Designing a minibinder against a STAS/SEC14 domain-containing protein

The target is a bacterial STAS/SEC14 domain-containing protein.

Target sequence: MANRIFLNQDNIVEAVIEGEQTYMTFDNLTMDAQALLVQLQKEGKPRLGLIDITNQKNFTADTNRAAMQILESLNYDKVAIFGAKTLLTEVTKAIILAMGKTNNTKIFPDRDSAVAWLKSTE

Starting binder sequence: QKSRKKAIKEGFKAALKIFKKNYGNGDFDDFDFDLDDFDFEGMSPKSRRLLILFLNLLKAYKKENGSLDYDIVLDFFDFFIELADLQ

Structure prediction before any mutation:
């Protein structure tokens, strides 16, 4: 299955990560995300991201480095990540910590809690 | 900057040497020791938190896969050293 990225009905940039990832698949996702974020900025709307990693099948050192560089390059106001199993959760926490983004990037146990946080004023 | 990056890398490598000495034969049956008891002098609070996350990752890997091998340990350790070097 291919990754999907779209502006959902809440005006959140929603990314659904499917299957095995490479630097190329994450780079393609970044280009599509950037276009949607530019659209939100021009409309004066908050740049909110929702990332579903439920079906991500791999996390090698190389793909984790690619994900880190991509998250650093995108200009989100807030990003919520959900769907990670225990193993991927620990990797994602380490990436967020290393990037210094603990204030605006968080992991949640489910989509509903992630969306609620994105819509909050904190 | 070069000497600070070298000091961080040496701190993680010293921890890896202790880890390799205790588990280098591939026996992870009792891998649940508390690394908070180790003295990682010279490590920043961020680097220490990254090491703790690395250990939690290894525990999760063993739980989810039923086993842990040293090649997996080394692969993630190299990644976490790079994360610690970002500052």

Every structure and every effect on binding described here comes from computation, with no experiment behind it.

Problem: With the starting binder as the baseline, what do the replacements L50M, E64R and L86E do?

Solution: The modelled interaction gets weaker. Neither design can be placed reliably on the target, so contacts cannot explain the difference. The baseline stays.

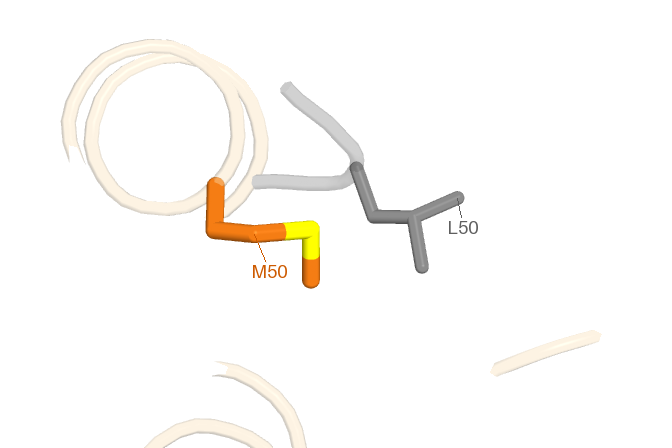
L50M is shown with the old binder laid onto the new pose, the old side chain gray and the new one orange, and no target residue (blue in close-ups) near enough to draw. Here and below, any dashes link polar atoms that lie close in one sampled model; the discussion ignores those that don't recur across predictions.

Problem: How does a design with D29K, K59L and L86K fare?

Solution: It is expected to be a stronger binder and becomes the baseline. The binder now has a defined position, with K86 in its third helix lying against target M68 and A98 and forming a salt bridge with target E72. Lysine offers both a hydrocarbon stem and a positive tip, which leucine lacks. Binder K29 and L59 make no consistent contact, although they could contribute indirectly.

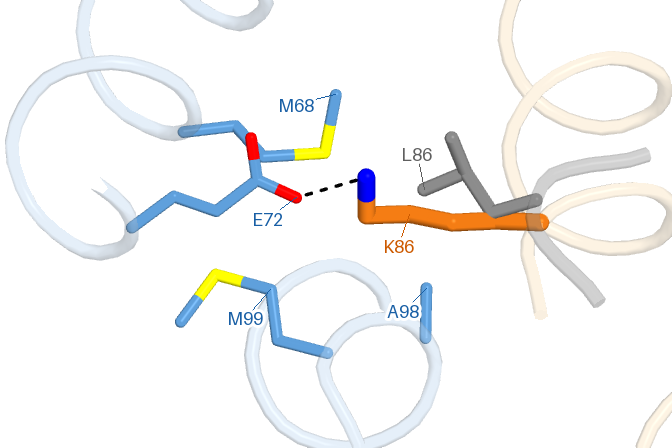
L86K is shown with target M68, E72, A98 and M99.

Problem: What follows from F79D and L83I, both in the binder's third helix?

Solution: The pair is predicted to be harmful and is dropped. In the baseline, binder F79 rests against target A61, N64, R65 and I95, and binder L83 against target M68, A94 and A98. The new design has no reliable placement. Putting a charge where a ring was packed is a plausible cause, though the altered branching at 83 may also matter.

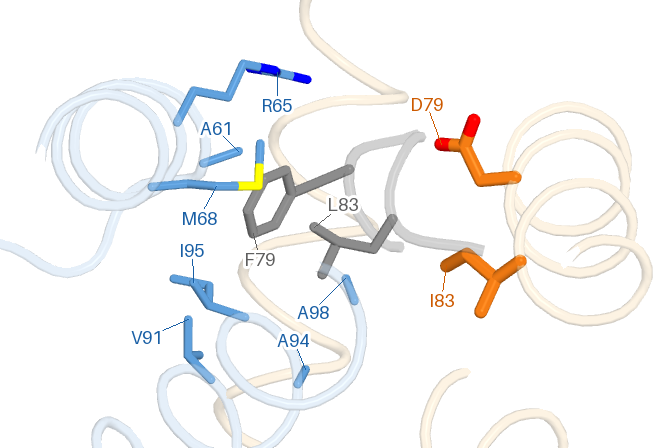
F79D and L83I are laid onto the earlier pose near target R65, M68, A94 and I95.

Problem: What is the effect of R49E, Y61A and Q87L?

Solution: Together they are predicted to be harmless, leaving the result about the same, and are not adopted. Binder position 49 touches target L97 with either charge. Alanine at 61 gives up the tyrosine's contact with target F59 and only grazes target L87, while the binder's new L87 brushes target L97 and A98. Elsewhere, binder A60 settles against target T86, but binder K46 loses a hydrogen bond to target A98 and binder F76 leaves target T60. Gains and losses may cancel.

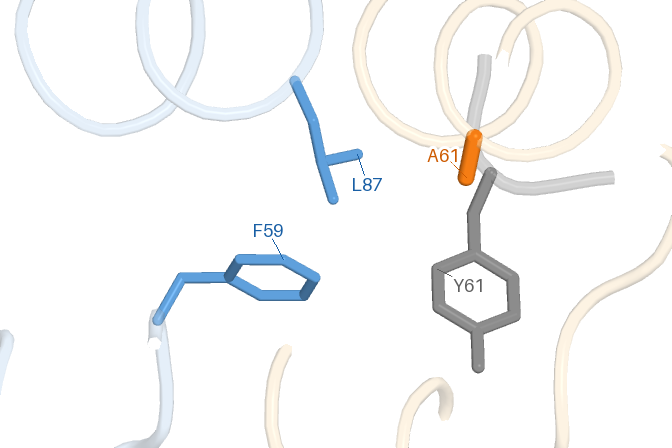
Y61A is shown beside target F59 and L87.

Problem: How does the baseline respond to K46F, E64K and F79Q?

Solution: These replacements are expected to reduce affinity and are set aside. Binder K46 normally hydrogen bonds to the backbone of target A98, which a phenylalanine side chain cannot do. The design also reverses the charge beside target L87 and removes the ring next to target R65 and I95. Its position is uncertain, and any of the three could be responsible.

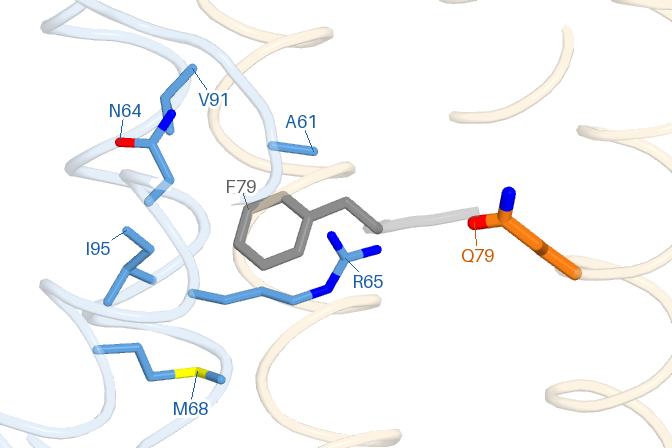
F79Q is laid onto the earlier pose among target A61, N64, R65 and I95.

Problem: What happens with A60R, E64Q and D75I?

Solution: The modelled interaction gets much weaker, so the baseline stands. Beforehand, binder A60 lightly touches target T86 and L87, binder E64 lies against target L87, and binder D75 meets target A61. No dependable arrangement emerges afterward. Arginine may be too large for the space at 60, but it is not tested alone.

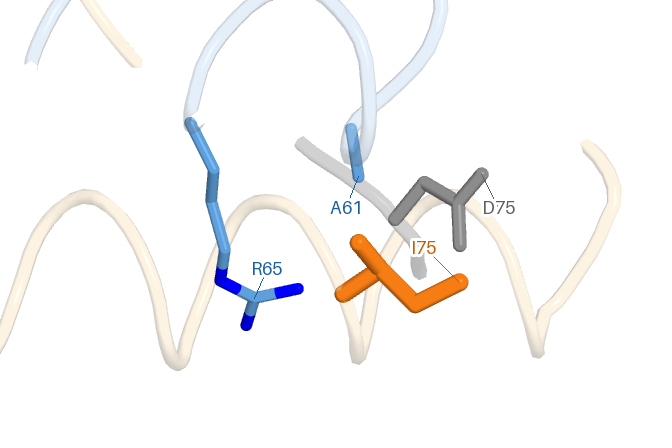
D75I is shown with target A61 and R65.

Problem: How do K46R, L50I and L83D change the prediction?

Solution: This design is expected to be a weaker binder and is not kept. Binder K46, L50 and L83 together cover target A94, L97 and A98, a nonpolar stretch of helix. Aspartate would be costly to bury there, which may be why the new binder finds no clear position.

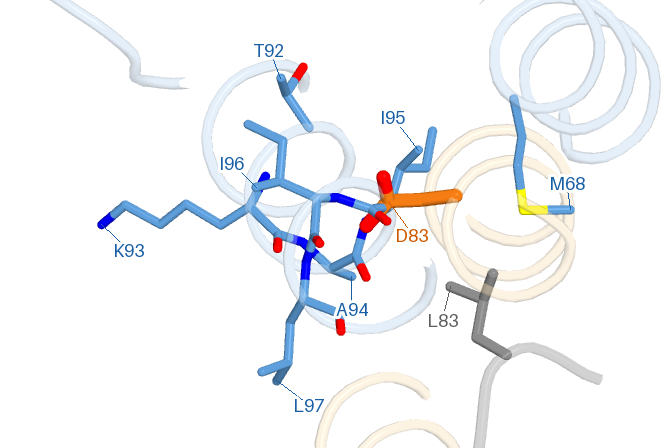
L83D is laid onto the earlier pose near target M68, A94, I95 and L97.

Problem: What comes of combining R49E, L57T and Q87L?

Solution: The modelled interaction gets much stronger, and all three enter the baseline. Binder E49 retains the contact with target L97, and the terminal leucine joins it, whereas glutamine had no lasting partner. Binder L57 touched target L87, E90 and V91, but the smaller threonine meets only the first. Binder A60 now packs against target T86, and binder E64 hydrogen bonds to the backbone of target T86 and L87. Binder K46 loses its hydrogen bond to target A98, and binder F76 and F79 leave target T60 and A61, respectively.

A smaller residue at 57 may let the second helix sit closer. However, the earlier design with R49E and Q87L also carried Y61A, which could have masked their benefit, so L57T cannot take sole credit.

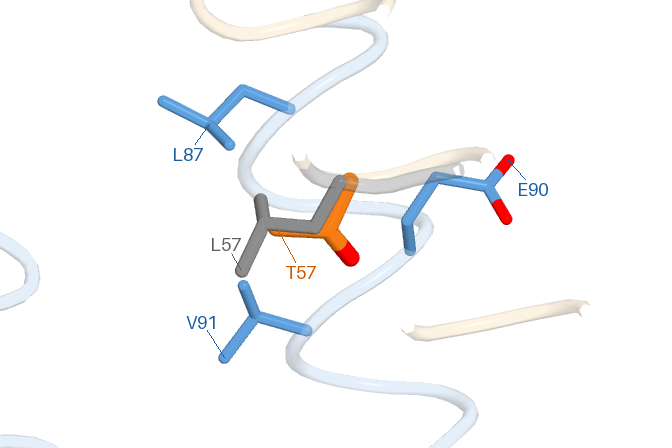
L57T is shown with target L87, E90 and V91.

Problem: What do D37Y and F76I do to this baseline?

Solution: They are predicted to be helpful, and both are carried forward. Binder position 37 lies in a loop and has no regular target contact before or after. Isoleucine at 76 preserves the nonpolar contact with target F59, and binder N56 gains a hydrogen bond to target E90. The smaller side chain may allow a subtle adjustment, but the two replacements are not tested separately.

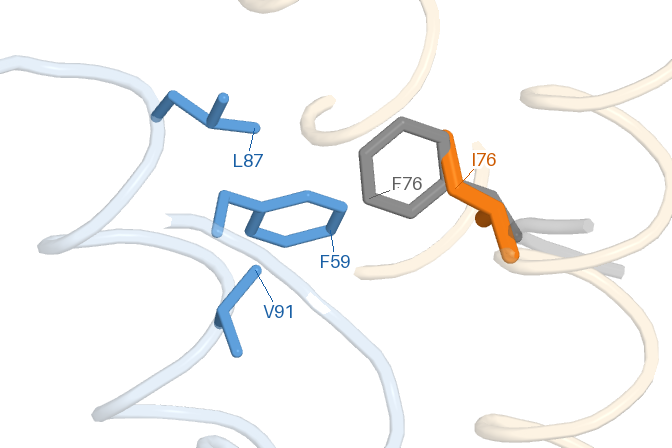
F76I is shown with target F59, L87 and V91.

Problem: How does a design with E82W and K86L compare?

Solution: It is expected to be a much weaker binder and is discarded. Tryptophan keeps binder position 82 against target R65 and M68 and reaches target Q69, but forfeits the salt bridge to R65. Leucine at 86 touches target M68, as lysine does in this baseline. Binder D75 and F79 gain contacts with target A61, while binder N56 loses its hydrogen bond to target E90, and binder L83 and L87 part from target I95 and L97, respectively. Added nonpolar surface apparently cannot make up for these losses.

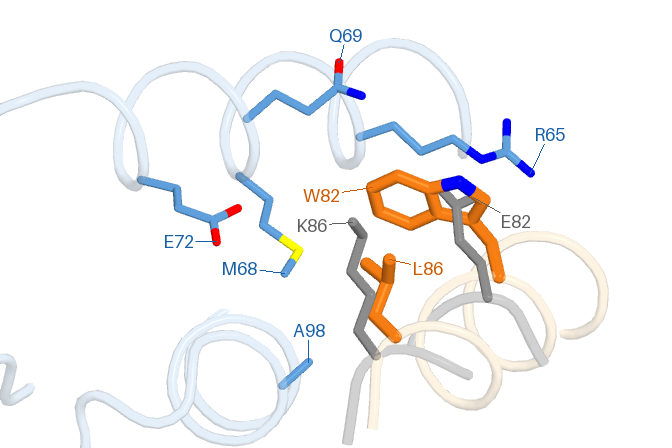
E82W and K86L are shown with target R65, M68, Q69 and E72.

Problem: What is predicted for N56T, E64S and E82M?

Solution: They are expected to reduce affinity sharply, and the baseline is retained. The original residues supply hydrogen bonds to target E90 and the backbone of target T86 and L87, plus the salt bridge to target R65. Threonine and serine may not reach those partners, and methionine has no charge, though the new complex is too uncertain to confirm this.

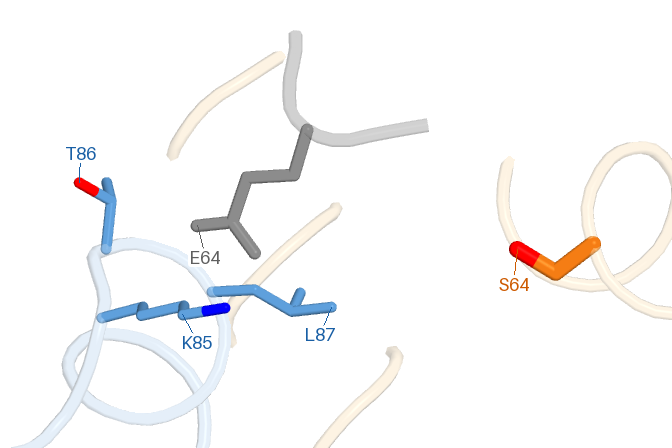
E64S is laid onto the earlier pose beside target K85, T86 and L87.

Problem: What happens when the binder takes F79Y and L87Q?

Solution: The pair is predicted to be very harmful and is rejected. Binder F79 sits among target N64, R65, M68 and I95, where an added hydroxyl may lack room or a partner. L87Q removes the leucine that leans on target L97. With no trustworthy model of the new complex, either explanation remains possible.

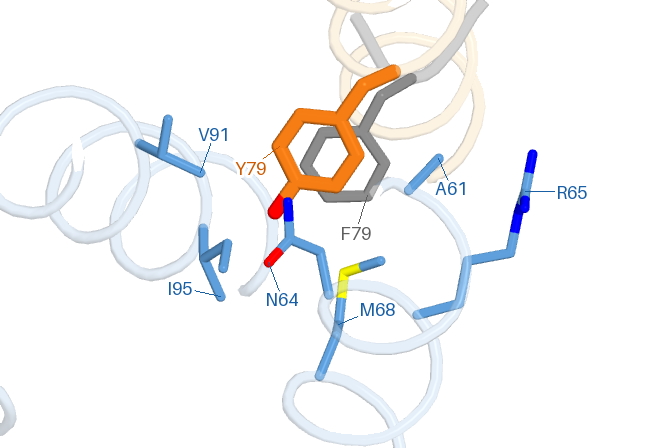
F79Y is shown among target N64, R65, M68 and I95.

Problem: What is the result of L50W, E64W and E82W?

Solution: The modelled interaction gets far weaker, and none is kept. Tryptophans replace a leucine against target L97, a glutamate bonded to the target backbone, and another paired with target R65. The binder no longer has a clear placement, plausibly because of both crowding and lost polar bonds.

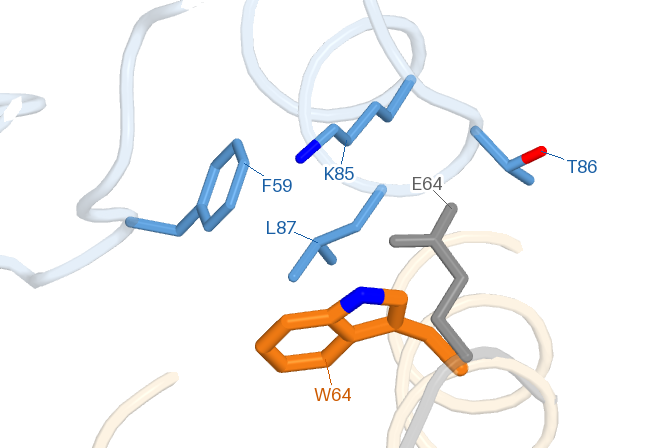
E64W is shown with target F59, K85, T86 and L87.

Problem: How do L53Q, N56H and E64N, all in the binder's second helix, fare?

Solution: A much weaker binder is expected, so the baseline holds. Binder L53 lies against target K93 and A94, and glutamine would make that contact more polar. Histidine at 56 and asparagine at 64 can form hydrogen bonds, but perhaps not with the geometry that target E90, T86 and L87 require. Their actual contacts are unresolved.

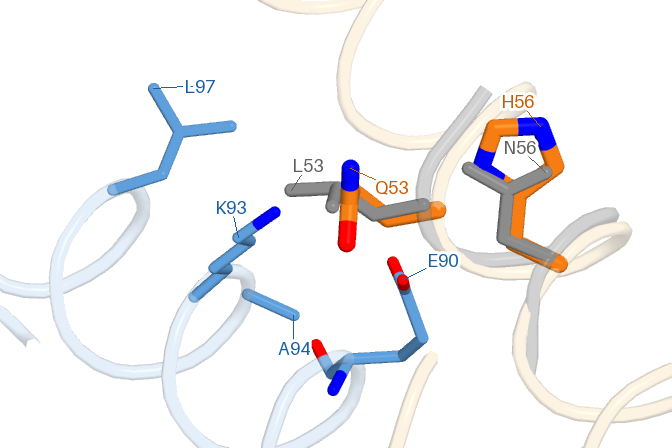
L53Q and N56H are shown with target E90, K93, A94 and L97.

Problem: What do L50M, E64F and K86W bring?

Solution: They are expected to reduce affinity greatly and are left behind. Phenylalanine cannot reproduce the hydrogen bonds from binder E64 to the target backbone, and the other replacements reshape side chains that meet target L97 and M68. The design cannot be positioned with confidence, and the share of each replacement is unknown.

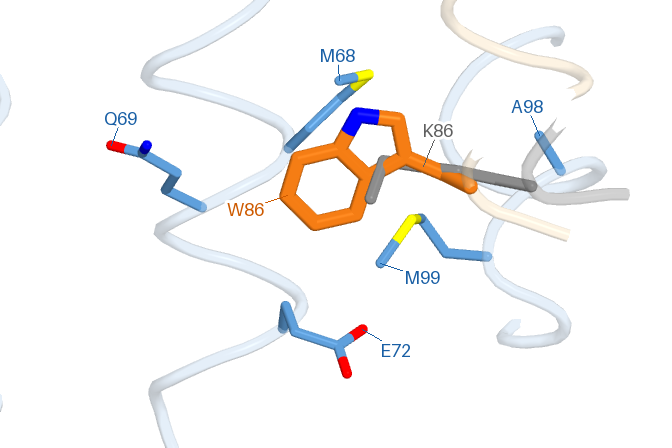
K86W is shown with target M68, Q69, E72 and A98.

Problem: What if the binder receives L50F and F80L?

Solution: This exchange is predicted to be strongly harmful and is not adopted. In the baseline, binder L50 meets target L97 and binder F80 covers target A94. The new design has the same composition yet no settled position, suggesting that the shape of each nonpolar side chain matters, whether for the interface or for the binder's own fold.

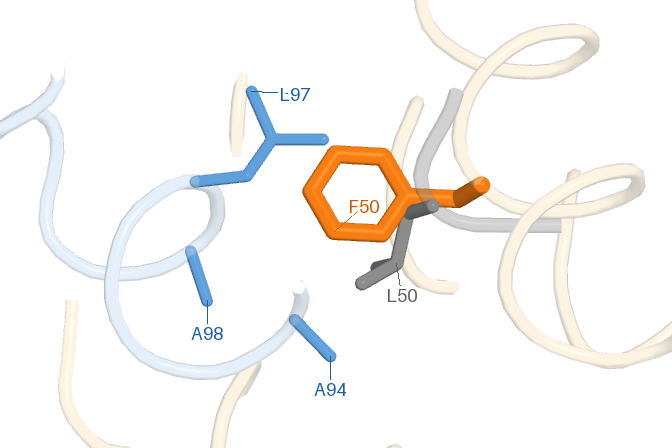
L50F is shown beside target A94, L97 and A98.

Problem: How do E49D and L83K affect the design?

Solution: The modelled interaction gets much weaker, leaving the baseline unchanged. Binder E49 had touched target L97, and binder L83 had nestled among target M68, A94, I95 and A98. The binder now sits differently, and neither new residue keeps a stable contact. A charged lysine probably suits that nonpolar patch poorly, although shortening residue 49 may contribute.

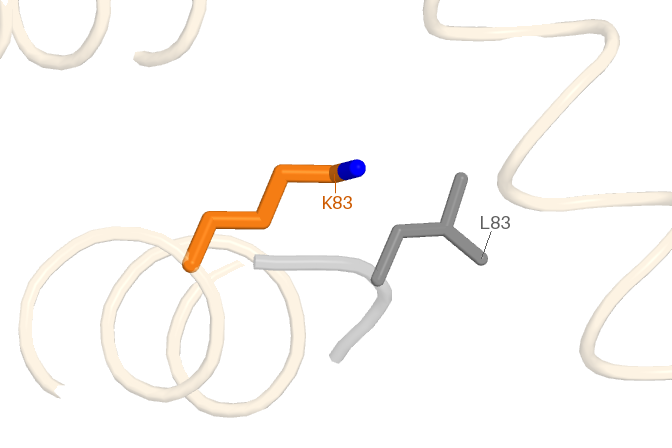
L83K is shown with the old binder laid onto the new pose and no target residue near enough to draw.

Problem: What is the outcome of Y61F and L83I?

Solution: The design is expected to be a far weaker binder and is dropped. Binder residue 61 still touches target L87 without its hydroxyl. Isoleucine at 83 keeps target A94 and A98 but loses target M68 and I95. This suggests that leucine's shape fills the patch better, though a cost from Y61F cannot be excluded.

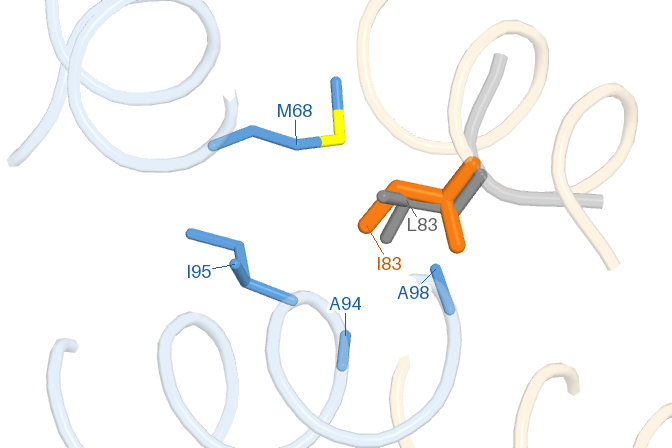
L83I is shown with target M68, A94, I95 and A98.

Problem: What do E49L, A60L and I72V do together?

Solution: They are predicted to be very harmful and are not retained. In the baseline, binder E49 meets target L97, binder A60 fits against target T86 and L87, and binder I72 touches target F59. The new placement is unreliable. Leucine at 60, like arginine earlier, may crowd the target, while valine at 72 may fall short of it.

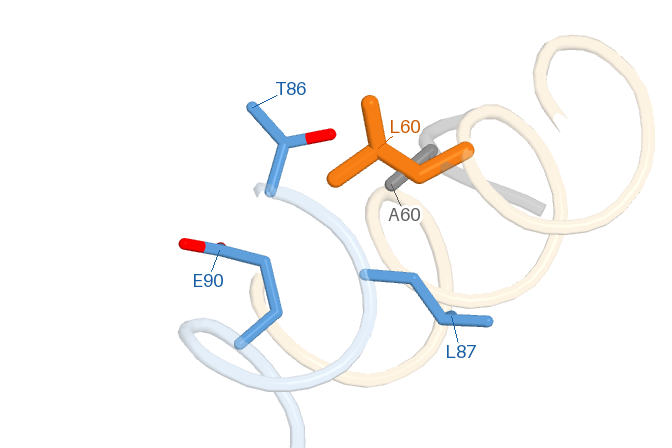
A60L is shown with target T86, L87 and E90.

The best design overall carries D29K, D37Y, R49E, L57T, K59L, F76I, L86K and Q87L. Together these are expected to enhance affinity greatly over the start, and the interface is modelled with confidence.

Final binder sequence: QKSRKKAIKEGFKAALKIFKKNYGNGDFKDFDFDLDYFDFEGMSPKSRELLILFLNTLLAYKKENGSLDYDIVLDIFDFFIELADKL

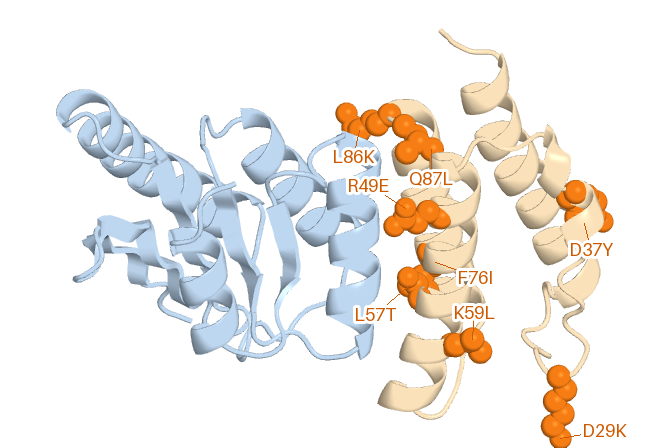
The whole final complex is shown with the target pale blue, the binder pale orange and the side chains that differ from the start as orange spheres.

The predictions favor a binder that lays two helices on this target, with closely fitted nonpolar side chains and a few polar bonds. Because the replacements come in groups, each preference for a single position is an inference.

On the binder's third helix, they favor phenylalanine at 79 and leucine at 83 against target M68 and I95, phenylalanine at 80 over target A94, and isoleucines at 72 and 76 beside target F59. Glutamate at 82 pairs with target R65, and lysine at 86 lies along target M68.

On the second helix, they favor leucines at 50 and 53 along target K93, A94 and L97, with binder K46, E49 and the terminal L87 also gathered around target L97. Asparagine at 56 hydrogen bonds to target E90. Threonine at 57 and alanine at 60 appear to leave room for tyrosine at 61 to meet target L87 and for glutamate at 64 to bond with the backbone of target T86 and L87.

The predictions argue against charged or polar groups at binder positions 79 and 83, bulk at 60, and giving up the glutamates at 64 and 82. They also advise caution with conservative replacements at 50, 80 and 83, where being nonpolar does not appear to be enough.